User: The target is a bacterial acyltransferase.

Target sequence: MQYKAGIRKEKENIITAPIIINDFVWINFNAIILKGVTIGEGAIIAAGAVVTKDVPPFTLVGGNPARVIKQLPH

Starting antibody Fv, with heavy (HC) and light (LC) chains each numbered sequentially: VH: EVQLVESGGGLVQPGGSLRLSCAASGFTFSSYAMHWVRQAPGQGLEWVAYIYISSGSTSYADSVKGRFTISADTSKNTAYLQMNSLRAEDTAVYYCARGLGGSRRPPEAVSLAYWGQGTLVTVSS VL: DIQMTQSPSSLSASVGDRVTITCRASQSIANFIAWYQQKPGKAPKLLIYSASRLASGVPSRFSGSRSGTDFTLTISSLQPEDFATYYCQQFDFLTDVSTFGQGTKVEIK

Model: All structures and binding changes here are computed predictions, not lab measurements.

User: For the first step, is LC I29F predicted to hold the target more firmly than the starting design does?

Model: No, about as firmly. In CDR-L1, I29 rests against target A46 and forms a backbone hydrogen bond with A47. Phenylalanine keeps both and adds contact with A47 and I69, without evident benefit. The starting design remains the current lead.

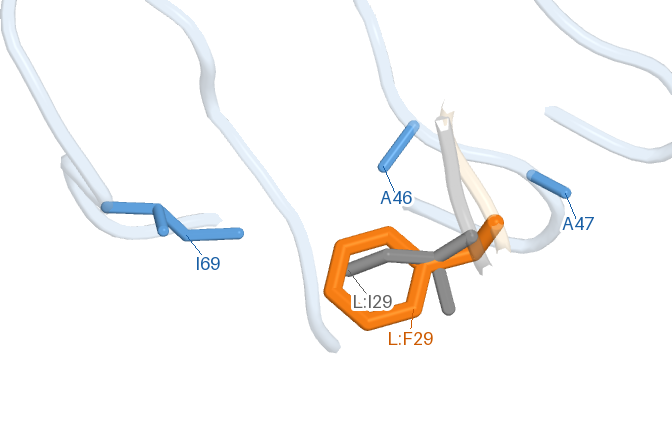
LC I29F beside target A46, A47 and I69, with the old side chain gray, the new one orange and target residues blue. Throughout, dashed lines are the polar contacts of just the one model drawn; the description keeps to bonds found in a majority of the models.

User: How is HC S55D expected to affect binding?

Model: It erodes predicted binding severely. S55 in CDR-H2 grazes target P73 and H74, and the variant cannot be placed reliably. A negative charge may be unwelcome near the end of the target chain, though that is only an inference.

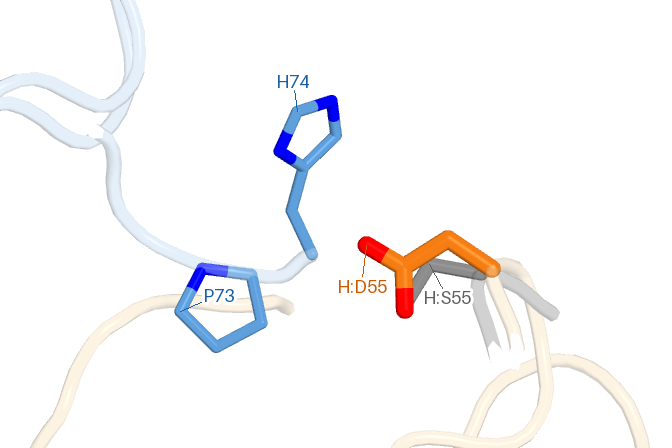
HC S55D laid onto the earlier pose, near target P73 and H74.

User: Is HC R105F positive, negative or null for predicted affinity?

Model: Strongly negative, most likely. R105 in CDR-H3 lies against target F24. An aromatic partner might seem suitable, but no dependable pose emerges. Perhaps this position needs a polar side chain.

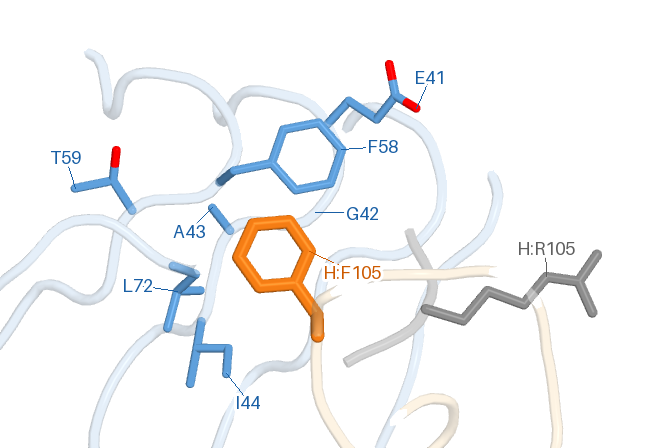
HC R105F overlaid on the earlier pose, with target E41, G42, I44 and F58 among the residues drawn.

User: Is LC L94W good or bad for modelled binding?

Model: Bad. L94 in CDR-L3 only brushes target L60, I69 and K70. With tryptophan the binding arrangement becomes uncertain, suggesting that this light contact leaves little room for a large ring.

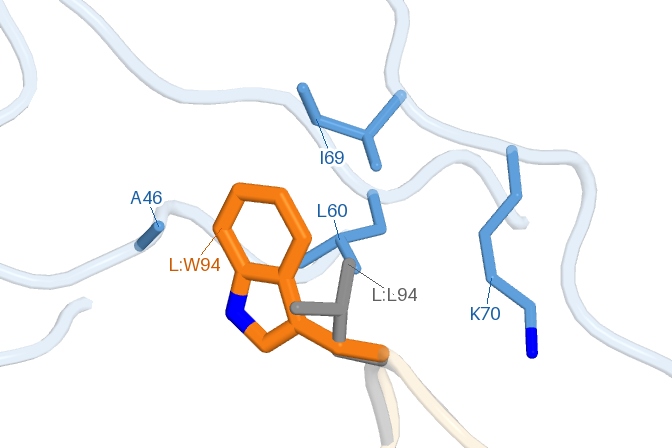
LC L94W with target A46, L60, I69 and K70.

User: Would LC D96E give a firmer predicted hold than the current lead has?

Model: No, a much weaker one. D96 in CDR-L3 makes a salt bridge with target K70. Glutamate keeps the charge but is one carbon longer, and the complex loses its well-defined pose. Reach appears to matter as well as charge.

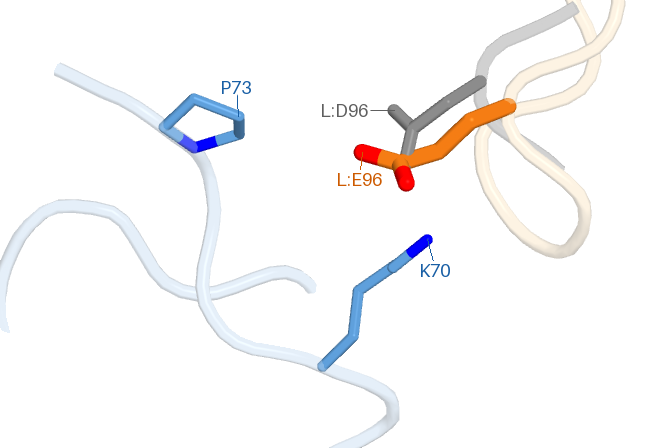
LC D96E near target K70 and P73.

User: What does LC N31I do to binding?

Model: It boosts predicted binding and becomes the current lead. Both residues at this CDR-L1 position merely skim target W26 and N28. Elsewhere, HC Y52 loses contact with target H74, and LC A30 with target L60. A nonpolar side chain may suit the edge of W26, but the contacts do not explain the gain.

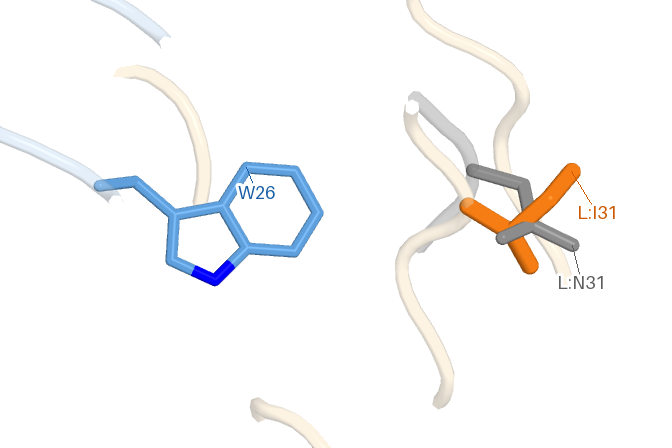
LC N31I next to target W26.

User: How would you rate HC R105N/LC I29F for affinity?

Model: Positive, by the prediction, and both changes join the current lead. HC N105 keeps the contact with target F24. LC F29 retains target A46 and the A47 backbone bond while reaching L60 and I69. HC Y52 also regains target H74, and HC R104 now meets target F24. I29F alone made no clear difference earlier, but that was before N31I, so neither change can take sole credit.

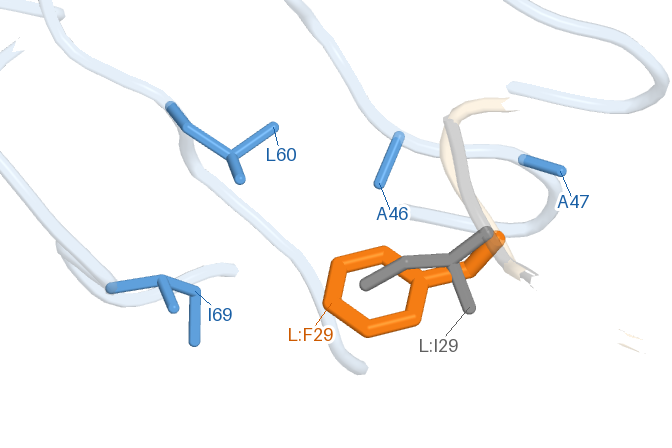
LC I29F among target A46, A47, L60 and I69.

User: Good or bad for binding: HC P106N?

Model: Very bad, in the prediction. P106 in CDR-H3 sits against target G42 and I44, while the asparagine variant has no trustworthy placement. Proline restricts the backbone, so it plausibly holds this loop in a shape that fits.

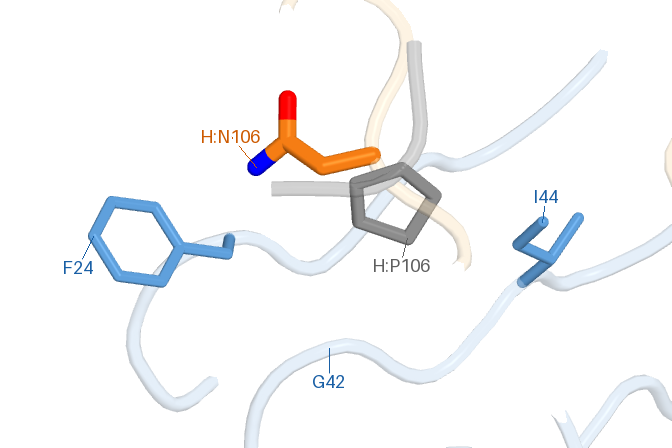
HC P106N superimposed on the earlier pose, beside target F24, G42 and I44.

User: I'm curious whether LC I31L tightens the predicted hold.

Model: No, it is about as firm. Leucine skims target W26 and N28 just as isoleucine does, although neighboring LC F32 loses its contact with W26. The two similarly sized nonpolar side chains seem interchangeable here. The current lead keeps I31.

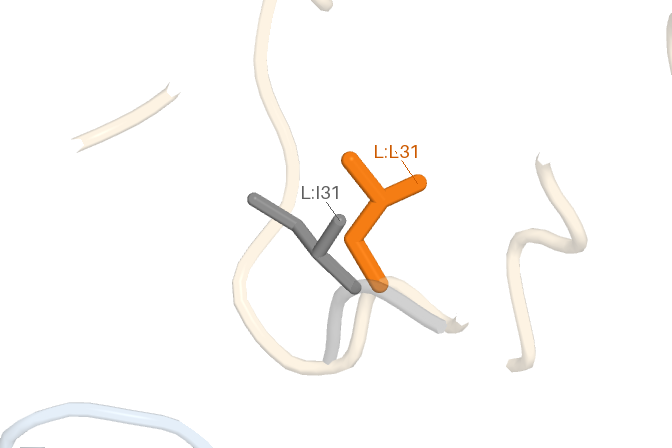
LC I31L, with no target residue close enough to be drawn.

User: Briefly, how does HC Y50L affect binding?

Model: It leaves predicted binding about as is. Y50 in CDR-H2 makes only glancing contact with target P73, and leucine has no consistent partner. That contact probably contributes little. The current lead keeps Y50.

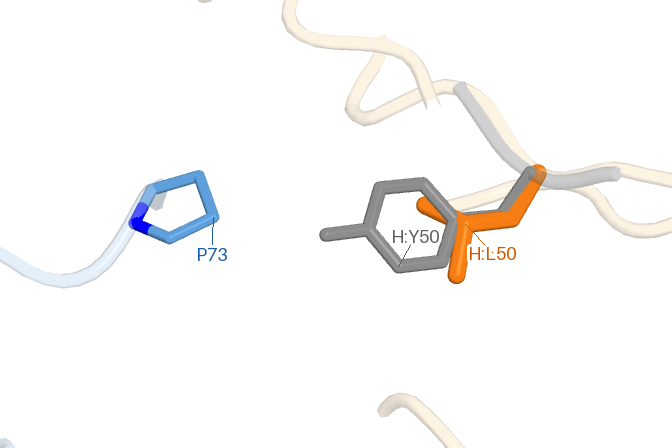
HC Y50L near target P73.

User: Positive, negative or null for affinity: LC F29M/F93I?

Model: Strongly negative, the prediction says. M29 keeps the backbone bond with target A47 but gives up packing against A46, L60 and I69. In CDR-L3, I93 retains target I44 and the backbone hydrogen bond to K70, but trades W26 for L60. LC F32 picks up target I44, and LC S50 picks up target W26. Removing two rings probably loosens the hydrophobic fit, though their shares cannot be separated.

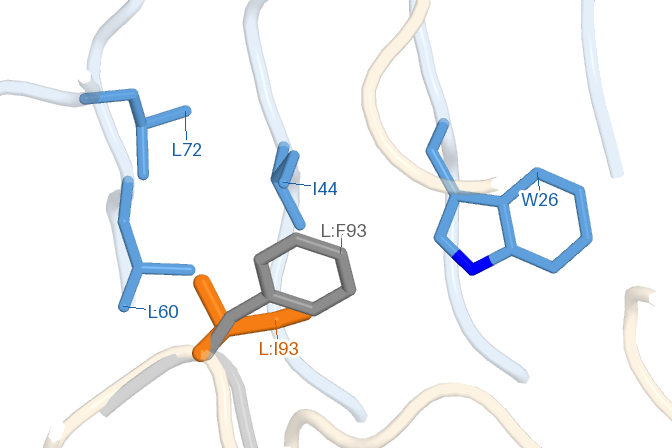
LC F93I with target W26, I44, L60 and L72.

User: Is LC S50I expected to be good or bad for binding?

Model: Good, and it enters the current lead. S50 in CDR-L2 has no lasting target contact, whereas isoleucine settles against target W26. Covering more of that large ring with a nonpolar side chain is the likely benefit.

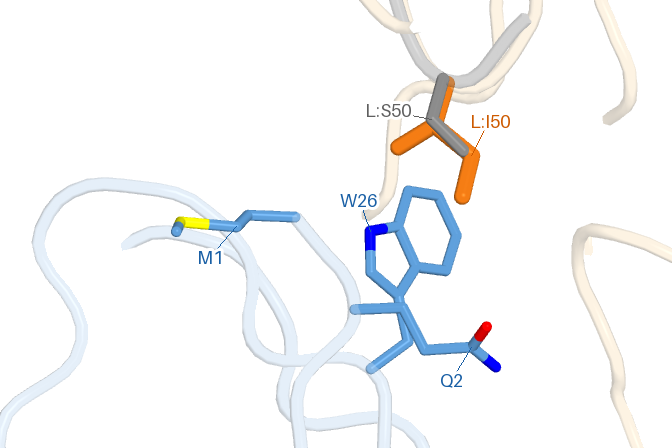
LC S50I beside target M1, Q2 and W26.

User: Does HC R104G leave the target bound more firmly?

Model: No, less firmly, as modelled. R104 in CDR-H3 forms a salt bridge with target E41 and lies against F24 and F58. Glycine leaves only faint contacts with target F24, G42, F58 and H74, and HC S103 loses its hydrogen bond to the H74 backbone. Arginine seems useful for both its charge and its long stem.

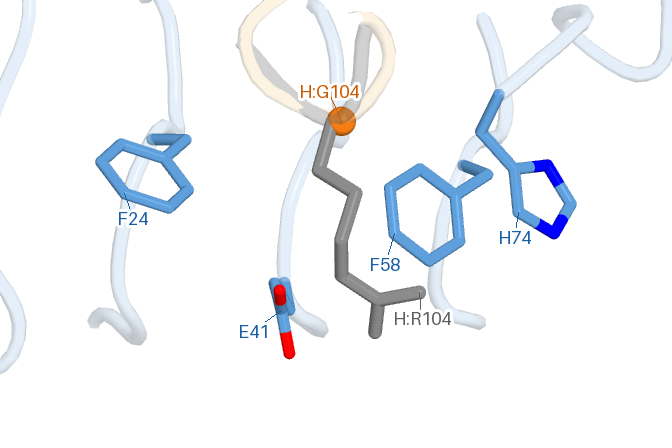
HC R104G with target F24, E41, F58 and H74.

User: What happens to binding with LC F32I/F93I?

Model: Predicted binding erodes. Both positions still touch target W26, position 93 keeps target I44 and its backbone bond to K70, and LC A30 regains target L60. Lost partners therefore do not explain it. Flat rings may cover W26 better than branched side chains, but neither change is isolated.

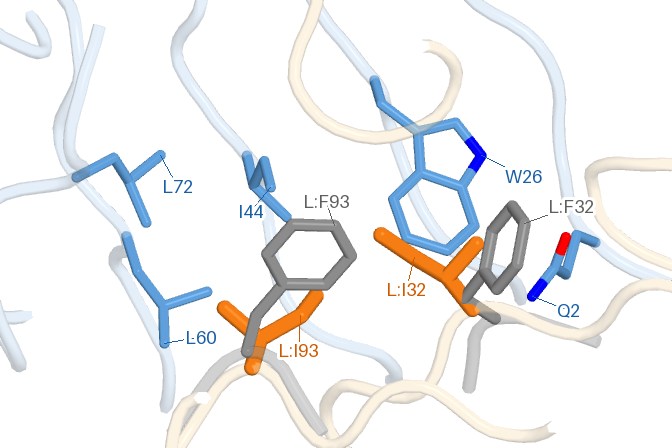
LC F32I/F93I with target Q2, W26, I44, L60 and L72.

User: How does HC N105K rate for predicted affinity?

Model: Negative, most likely. In the current lead, N105 hydrogen-bonds to target Q2 and touches F24. Lysine keeps F24 but loses the bond, and HC R104 shifts contact from target F24 to H74. Considering arginine and phenylalanine too, a compact, neutral polar residue seems the best fit.

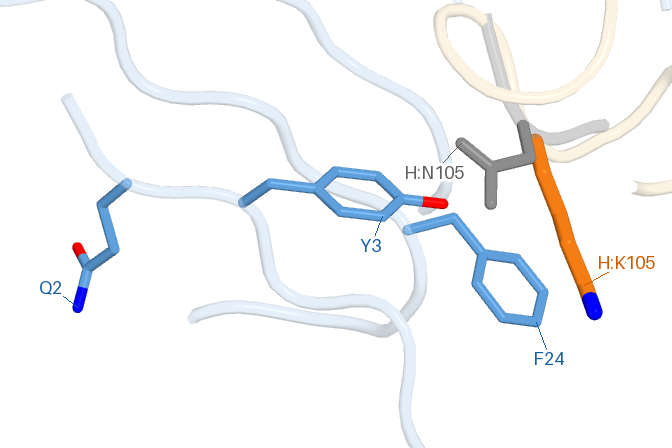
HC N105K near target Q2, Y3 and F24.

User: And LC F93W, good or bad?

Model: Bad for modelled binding. Like phenylalanine, tryptophan contacts target W26 and I44 and keeps the backbone bond to K70. However, adjacent LC L94 loses the backbone hydrogen bond it makes to K70 in the current lead. The bigger ring may nudge the loop out of position.

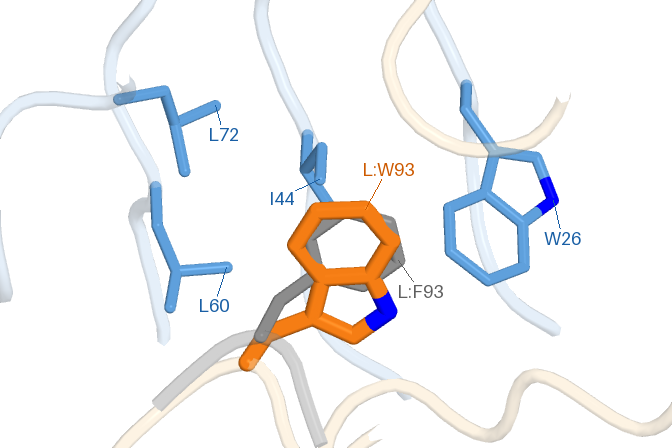
LC F93W among target W26, I44, L60 and L72.

User: Is the predicted hold any firmer with HC P106V?

Model: No, it is far weaker. Valine keeps target G42 and I44 and even adds F58, so the contacts do not account for the drop. Since polar asparagine and nonpolar valine both fare poorly, proline's backbone constraint is probably what counts.

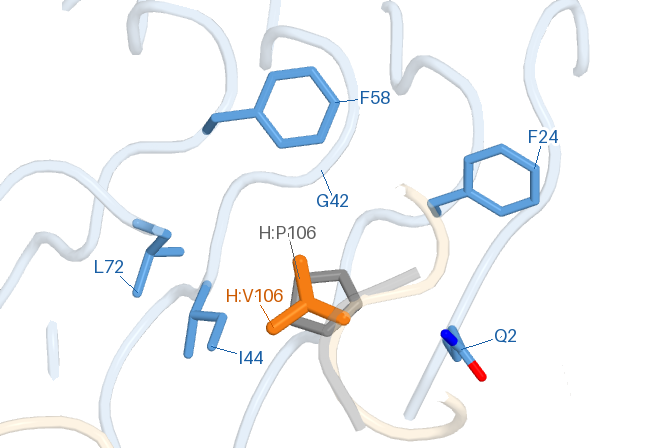
HC P106V with target Q2, F24, G42, I44, F58 and L72.

User: Which design comes out best overall?

Model: The current lead, carrying HC R105N and LC I29F/N31I/S50I. It is predicted to bind far better than the starting design, and its interface is modelled with confidence.

Final sequence: VH: EVQLVESGGGLVQPGGSLRLSCAASGFTFSSYAMHWVRQAPGQGLEWVAYIYISSGSTSYADSVKGRFTISADTSKNTAYLQMNSLRAEDTAVYYCARGLGGSRNPPEAVSLAYWGQGTLVTVSS VL: DIQMTQSPSSLSASVGDRVTITCRASQSFAIFIAWYQQKPGKAPKLLIYIASRLASGVPSRFSGSRSGTDFTLTISSLQPEDFATYYCQQFDFLTDVSTFGQGTKVEIK

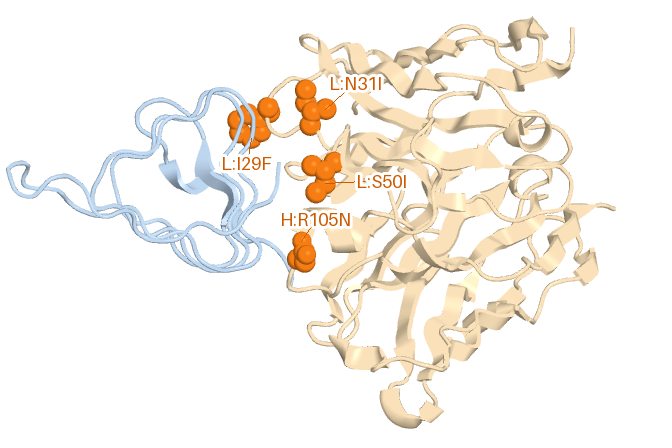
The whole final complex, with the target pale blue, the binder pale orange and side chains that differ from the start as orange spheres.

User: What does this target want from a binder?

Model: The predictions favor nonpolar cover around target W26, supplied by LC F32, I50 and F93 and by HC P107, with isoleucine or leucine nearby at LC 31. LC F29 lies against target A46 and I69 and keeps a backbone bond with A47, although isoleucine does about as well in the starting design.

In CDR-H3, they favor arginine at 104 for target E41, F24 and F58, asparagine at 105 for target Q2 and F24, and proline at 106 against target G42 and I44. Target K70 is best met by the short acid LC D96 and the backbones of LC 93 and 94. HC Y52 and S103 engage the target's C-terminal end, and LC framework R66 touches target F29, though none of these three is varied.

The predictions disfavor tryptophan at LC 93 or 94, glutamate at LC 96, aspartate at HC 55, glycine at HC 104, phenylalanine or lysine at HC 105, and asparagine or valine at HC 106. They also disfavor replacing LC F93 together with the ring at LC 29 or 32. Even a conservative swap, or one that adds a contact, can weaken predicted binding.